The target was a transposase IS701-like DDE domain-containing protein from Actinomycetes: MSQKSDRQQAREAVAAYHEAELAELVAHVAEAIDRFRSDELKVFGVDEVLFQYSRAAKELWKFCNVGNVQVTAGQLHGAPPIDWWERGTPRRTRRPVEEVPTSELE

The starting design was a 94-residue minibinder: HLSERERRRRILRDLRRLRYILRRLRRNPKRLSVDDVVRLFREGKRIYNRYEGEGGPRAREVKRLFDDILDVIWDKFVRSPDEYQEFQRRLQSD

Computed backbone of the complex, before any changes:
């Protein structure tokens, strides 16, 4: 089996993964819009979801494009699955550290 | 097989090249074609791949510079669905 065939298979696998995971992110947006329409979520709540979608989509795109495609394709089968929605969580504002001697927040 | 001195020279050259790529992408985005951006991306990726399995502060700097390059490409050149689809198509064709 030639190296070109393996690399092409990896490109196709990563492209399919990218599309499927992006669709899952879009589903989060669709749910937020539905909840907004039913008065379960206010407009700033939708805005937060849109922000999280944008950051998550960026992180997903970077993952799909940063490295060797065959290495990336091998990582798609790793456990646990990557939660791309969580990767879009905004970095929280750090509390004043001088007054709180606890370990770093997650 | 490279000597320690040759390895050090190579990584310093690679860091300079990544910084040049990043500067090109940041300074004159309107003068860069999709082909230019793809070519710069592919060069940066080849450099990144040389250090993908390596640790140490220089390897981390290489990886961080390429992460910055990805950020700039996303933020400045993949702003519309048409540009995004064209960029992805070009990347998948190599």
């Amino acid at each position: 089996m030639s190296q070109k065939s393996d690399r092409q298979q990896a490109r196709e696998a990563v492209a399919a993964y990218h599309e499927a995971e992006l669709a899952e992110l879009v589903a989060h947006v669709a749910e937020a819009i539905d909840r907004f329409r039913s008065d379960e979520l206010k407009v700033f709540g939708v805005d937060e979801v849109l922000f999280q979608y944008s950051r998550a989509a960026k992180e997903l795109w970077k993952f799909c494009n940063v490295g060797n495609v065959q290495v990336t394709a091998g990582q798609l089968h790793g456990a646990p699955p990557i939660d791309w929605w969580e990767r879009g969580t905004p970095r929280r504002t750090r509390r004043p550290v001088e007054e709180v001697p606890t370990s770093e927040l997650e | 097989h490279l000597s320690e001195r040759e390895r050090r020279r190579r990584i310093l050259r690679d860091l300079r090249r990544l910084r040049y790529i990043l500067r090109r992408l940041r300074r004159n985005p309107k003068r860069l074609s999709v082909d230019d951006v793809v070519r710069l991306f592919r060069e940066g990726k080849r450099i990144y791949n040389r250090y993908e399995g390596e640790g140490g502060p220089r390897a981390r700097e290489v990886k961080r510079l390429f992460d910055d390059i990805l950020d700039v490409i996303w933020d400045k050149f993949v702003r519309s669905p048409d540009e995004y689809q064209e960029f992805q198509r070009r990347l998948q064709s190599d």

The site centred on a target helix bearing Lys58, Trp61, Lys62 and Asn65, followed by a loop of Val66, Gly67 and Asn68. Binder helix 2 lay against that loop, helices 3 and 4 surrounded the tryptophan, and aspartates on helix 3 paired with the lysines. Every structure and effect on binding described here came from computation, not experiment. Each mutant was made from, and compared with, the best design so far, called the incumbent.

## Mutant 1: K45A+D67G

K45A+D67G was predicted to bind worse than the incumbent. Binder Lys45 had hydrogen-bonded to the backbone of target Asn65 and Gly67, while binder Asp67 had formed a salt bridge with target Lys62. Neither small replacement could supply those side-chain bonds, a plausible cause, although the mutant could not be placed reliably on the target.

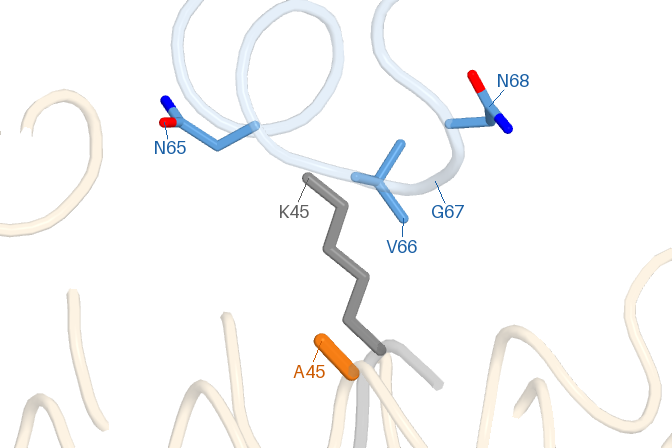
K45A is shown near target Asn65, Val66, Gly67 and Asn68, with the old side chain gray, the new one orange and target residues blue. In every panel, a dashed line is a polar contact in that particular model; the description keeps to bonds found in a majority of the models.

## Mutant 2: D67E+Y84A

The D67E+Y84A change seemed to hurt predicted binding. Glutamate kept the charge that had paired with target Lys62, but alanine removed the binder ring that had rested on target Trp61 and hydrogen-bonded to His18. The lost ring was a natural suspect, though the replacements were not tested separately and the new geometry was uncertain.

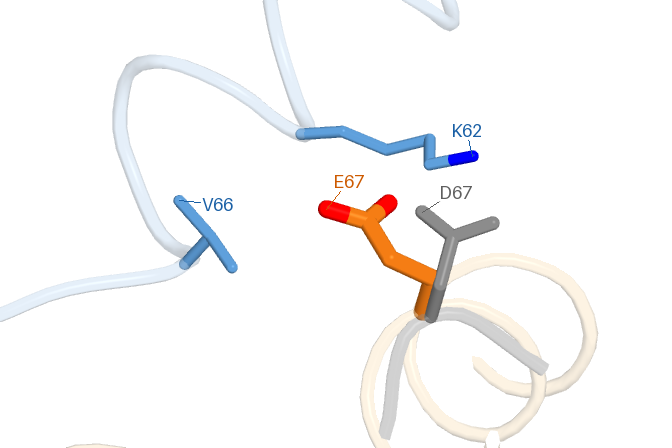
D67E is shown near target Lys62 and Val66, with the mutant laid onto the earlier design's pose.

## Mutant 3: W74L+Q88T

My read on W74L+Q88T was a probable loss in computed affinity. Binder Trp74 had spread across target Ala57, Lys58 and Trp61, and binder Gln88 had hydrogen-bonded to that same tryptophan. No dependable complex emerged, but leucine offered less surface and threonine less reach, so either may have loosened the fit.

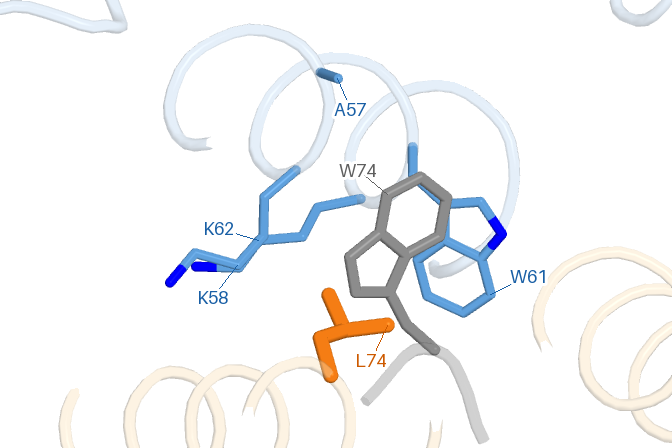
W74L is shown with target Ala57, Lys58, Trp61 and Lys62.

## Mutant 4: N49K+Q88R

In N49K+Q88R, the modelled interaction with the target was weakened. The binder's Asn49 and Gln88 had made hydrogen bonds to the target's Asn68 backbone and Trp61, respectively. Both neutral amides became longer, positive side chains, which perhaps disturbed those bonds. Where the new groups settled remained unresolved.

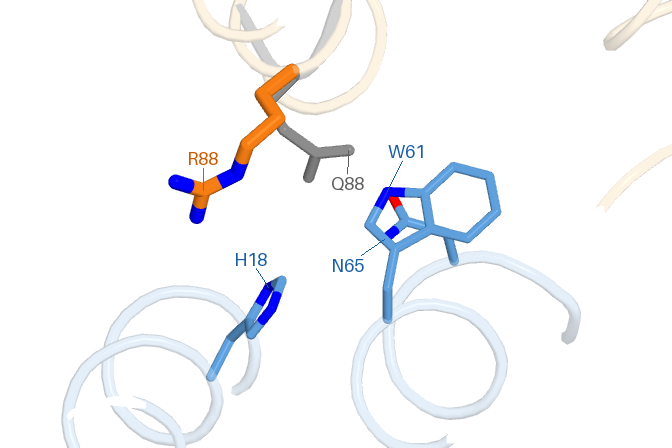
Q88R is shown with target His18, Trp61 and Asn65.

## Mutant 5: D71Q+D75Y

Set against the incumbent, D71Q+D75Y was predicted to bind far worse. Binder Asp71 had formed salt bridges with target Lys58 and Lys62, and binder Asp75 with Lys58. Removing both charges may have left target Lys58 without an acidic partner, or the tyrosine may have been too bulky. There was no trustworthy structure to decide between these explanations.

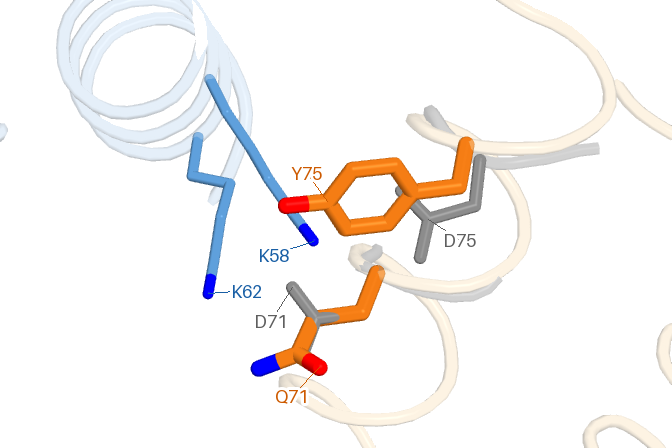
D71Q+D75Y is shown near target Lys58 and Lys62, with the mutant superimposed on the earlier design's pose.

## Mutant 6: L70R+Y84F

L70R+Y84F appeared to harm modelled binding. Binder Leu70 had nestled among target Trp61, Lys62 and Val66. Arginine still touched Trp61 and Val66 and bonded to the Lys62 backbone, but brought a charge into a largely nonpolar patch. Binder Phe84 stayed on target Trp61 without the hydroxyl that had bonded to His18, and binder Lys45 lost its bond to the target's Asn65 backbone. Any of these could have contributed.

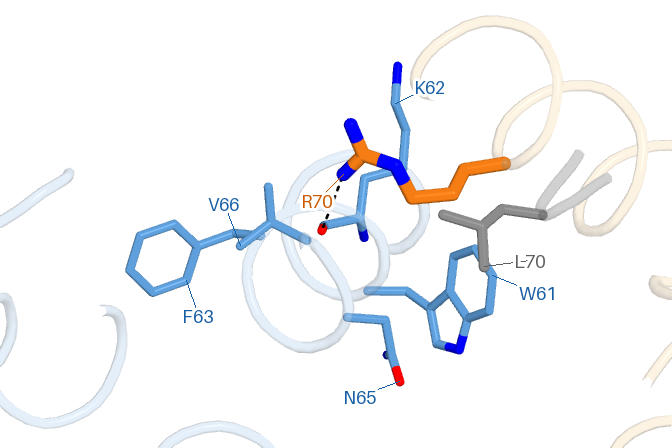
L70R is shown among target Trp61, Lys62, Phe63, Asn65 and Val66.

## Mutant 7: E52A+F87E

I read E52A+F87E as a large loss in predicted affinity. Binder Glu52 had only grazed target Gly67, Asn68 and Val71, whereas binder Phe87 had pressed against target Trp61. Putting a carboxylate into that aromatic cluster seemed the likelier problem, though the replacements came together and gave no reliable binding arrangement.

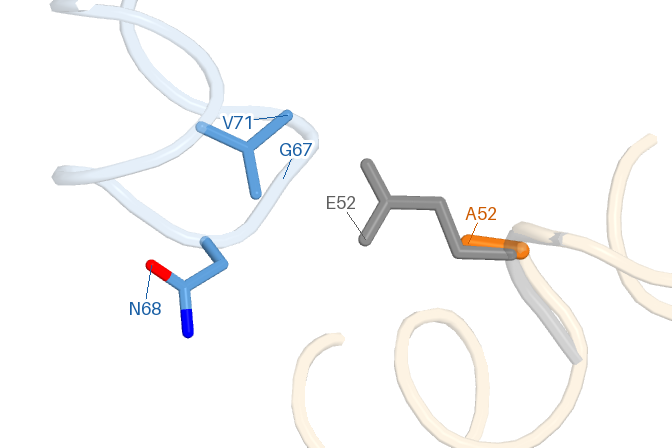
E52A is shown near target Gly67, Asn68 and Val71, with the mutant overlaid on the earlier design's pose.

## Mutant 8: L70V+D75M

With L70V+D75M, the computed interaction weakened, so the starting design remained the incumbent. Valine had less reach than the binder leucine that had touched target Trp61, Lys62 and Val66. Methionine could not reproduce binder Asp75's salt bridge to target Lys58. Both were plausible costs, but the mutant's contacts could not be established.

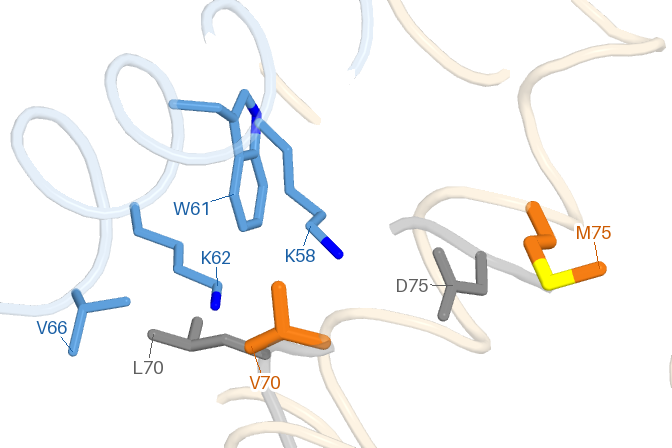
L70V+D75M is shown with target Lys58, Trp61, Lys62 and Val66.

## Mutant 9: E54Y+D71S

E54Y+D71S was judged better in predicted binding and became the incumbent. In a binder loop, Glu54 had made no lasting contact, but Tyr54 lay against Ser103 and Leu105 near the target's C terminus. Binder Ser71 gave up the aspartate's salt bridges to target Lys58 and Lys62 for a hydrogen bond to Lys62. The added ring surface may have driven the gain, and the charge at position 71 was dispensable in this combination.

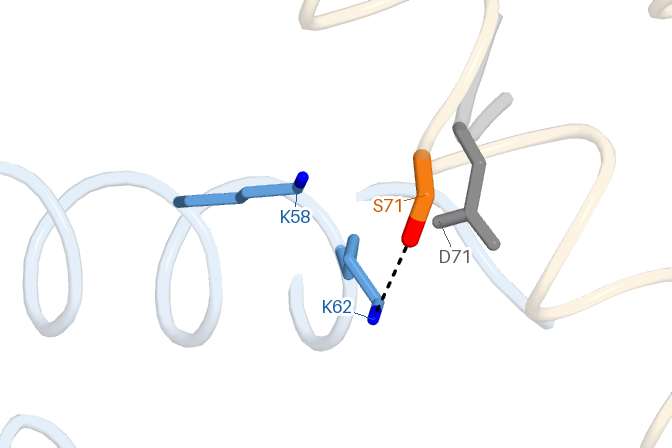
D71S is shown with target Lys58 and Lys62.

## Mutant 10: K45N+F66M

The K45N+F66M change seemed to help computed binding and was carried forward. Binder Asn45 kept the packing and backbone hydrogen bond at target Gly67, though not the bond to Asn65. Binder Met66 only brushed target Val66, where phenylalanine had packed.

Elsewhere, binder Asn49 settled against target Gly67, binder Tyr84 recovered a bond to target His18, and binder Asp67 came near the like-charged target Glu59. Since the replaced positions lost contacts, the gain had no clear local explanation and may have reflected a broader adjustment of fit.

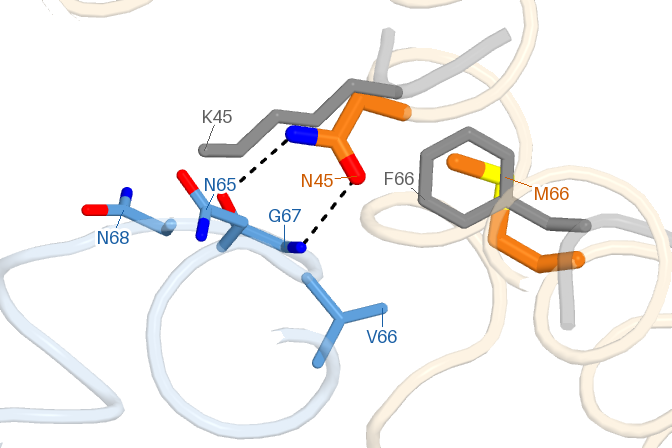
K45N+F66M is shown with target Asn65, Val66, Gly67 and Asn68.

## Mutant 11: R60Y+Y84R

My read on R60Y+Y84R was probably no real difference in predicted affinity. Binder position 60 made no consistent contact with either side chain. Binder Arg84 merely skimmed target Trp61 and gave up tyrosine's contacts with His18. Binder Gln88 also lost its bond to target Trp61, while binder Val78 gained contact with that ring, perhaps compensating. Tyr84 thus looked less essential than mutant 2 had suggested, but it stayed in the incumbent.

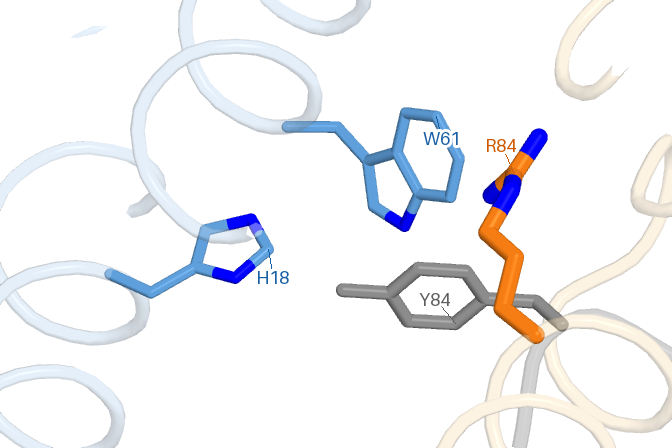
Y84R is shown with target His18 and Trp61.

## Mutant 12: N45V+R58K

In N45V+R58K, the modelled interaction was greatly weakened. Binder Asn45 and Arg58 had touched target Gly67 and Glu106, respectively, each with a hydrogen bond to the backbone. Valine's side chain could form no such bond, and lysine kept arginine's charge without its broad bonding group. Either might have mattered, and no convincing placement was found for the mutant.

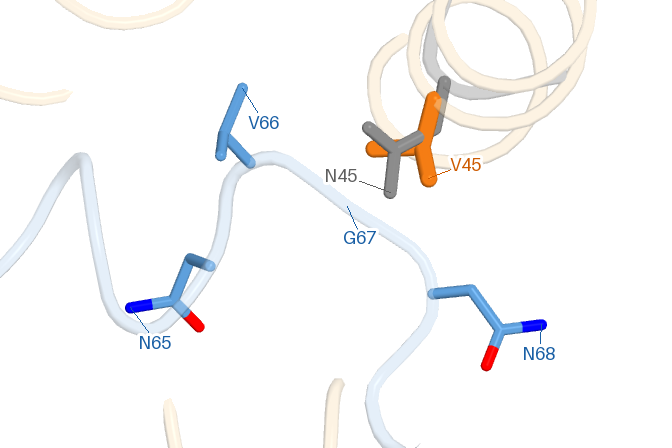
N45V is shown with target Asn65, Val66, Gly67 and Asn68.

## Mutant 13: D67G+S71T

Compared with the incumbent, D67G+S71T was expected to bind far worse. Binder Thr71 preserved the hydrogen bond to target Lys62, but binder Gly67 hardly reached that lysine, losing aspartate's packing and salt bridge. This loss, perhaps together with glycine's tendency to destabilize helices, apparently outweighed any relief of repulsion from target Glu59. A cost from threonine could not be excluded.

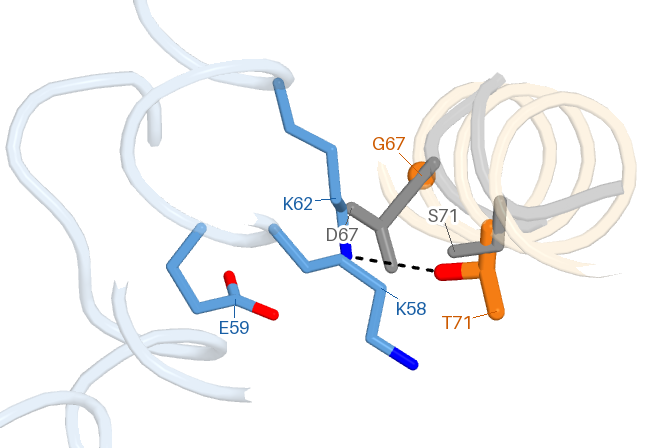
D67G+S71T is shown with target Lys58, Glu59 and Lys62.

## Mutant 14: E52D+L70I

E52D+L70I seemed to hurt predicted binding badly. The shorter binder Asp52 no longer reached target Val71, while binder Ile70 kept leucine's partners. Among other shifts, binder Ile73 left target Trp61, and binder Ser71 switched from target Lys62 to Lys58. New contacts from binder Phe41 to target Val66 and binder Asp94 to target Arg11 did not rescue it. Isoleucine's different branching may have disturbed the fit, but the contacts did not readily explain so large a loss.

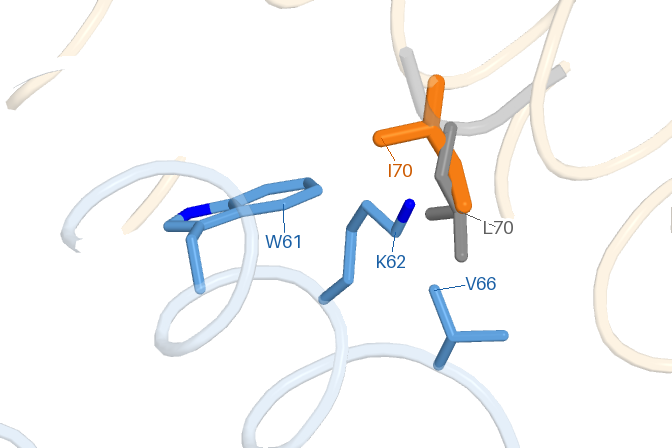
L70I is shown with target Trp61, Lys62 and Val66.

## Mutant 15: N49R+D94T

I read N49R+D94T as probably neutral for computed affinity, and it was not kept. Binder Arg49 lay along target Gly67 and Asn68 without asparagine's bond to the Asn68 backbone, which binder Glu52 now bonded to instead. At the binder's end, the Thr94 backbone bonded to target Arg11, which Asp94 had scarcely touched in the incumbent. These exchanges apparently balanced out.

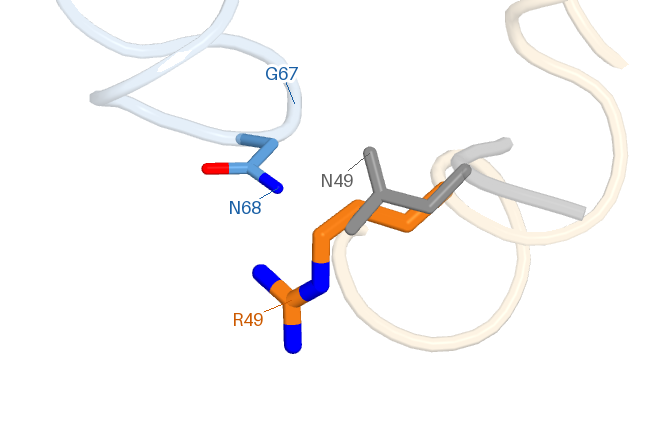
N49R is shown with target Gly67 and Asn68.

## Mutant 16: E52K+Y54K

In E52K+Y54K, the predicted interaction was weakened. Binder Lys52 still rested on target Val71 despite the reversed charge, but binder Lys54 lost tyrosine's contacts with target Ser103 and Leu105. That supported a useful role for the ring, although a penalty from the charge at position 52 remained possible.

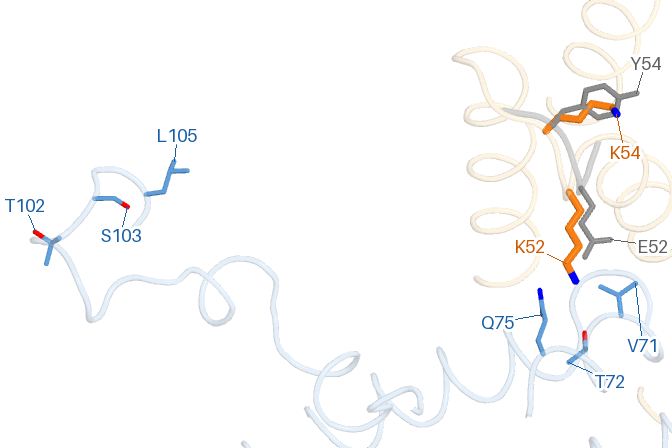
E52K+Y54K is shown with target Val71, Thr72, Gln75, Thr102, Ser103 and Leu105.

## Mutant 17: N49I+G55S

N49I+G55S was judged better in modelled binding and replaced the incumbent. Binder Ile49 covered target Gly67 and Asn68, giving up asparagine's hydrogen bond. Binder Ser55 only grazed target Thr102 and Ser103, where glycine's backbone had bonded to Thr102, and binder Tyr84 lost its bond to target His18. The gain despite these losses might have come from compact nonpolar packing at position 49, since arginine had reached the same partners without a net benefit. Neither replacement was tested alone.

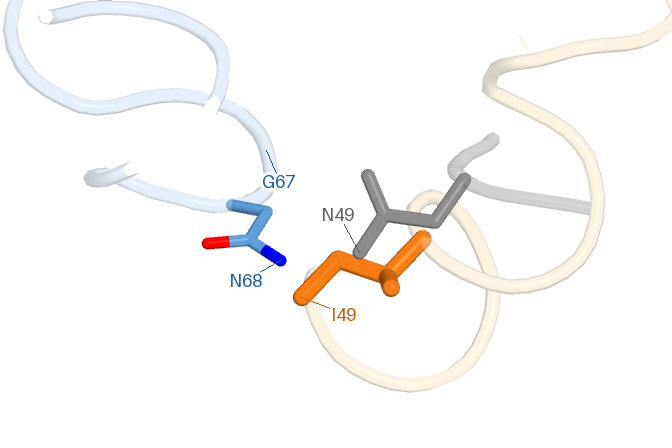
N49I is shown with target Gly67 and Asn68.

## The resulting design

The best design overall carried K45N+N49I+E54Y+G55S+F66M+D71S and was predicted to bind far better than the start, with a confidently modelled interface.

Its sequence was: HLSERERRRRILRDLRRLRYILRRLRRNPKRLSVDDVVRLFREGNRIYIRYEGYSGPRAREVKRLMDDILSVIWDKFVRSPDEYQEFQRRLQSD

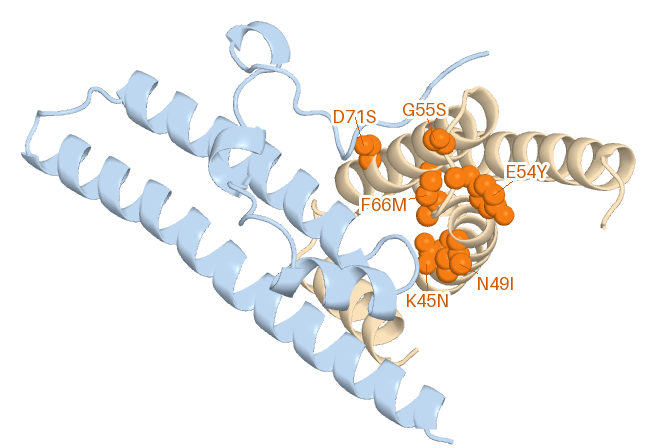
The whole final complex is shown with the target pale blue, the binder pale orange and side chains that differ from the start as orange spheres.

## What the target wanted from a binder

The predictions favored a nonpolar cradle around target Trp61, built from binder Leu70, Ile73, Trp74 and Phe87 and edged by Tyr84 and a hydrogen-bonding Gln88. Beside it, they favored acids at binder positions 67 and 75, facing target Lys62 and Lys58, while a small polar serine sufficed at 71.

Along the target's Val66 to Asn68 loop, the preferred binder had a hydrogen-bond donor such as asparagine at 45, tyrosine at 48, isoleucine at 49 and the reach of glutamate at 52. An aromatic ring at binder position 54 offered a way to engage the target's C-terminal tail. Binder positions 60, 84 and 94 tolerated at least some change.

Because replacements came in pairs, these preferences remained inferences. The predictions argued against mutants that shrank Trp74, charged positions 70 or 87, swapped Leu70 even for valine or isoleucine, removed the acids at 67 or 75, or left position 45 unable to hydrogen-bond to the target's backbone.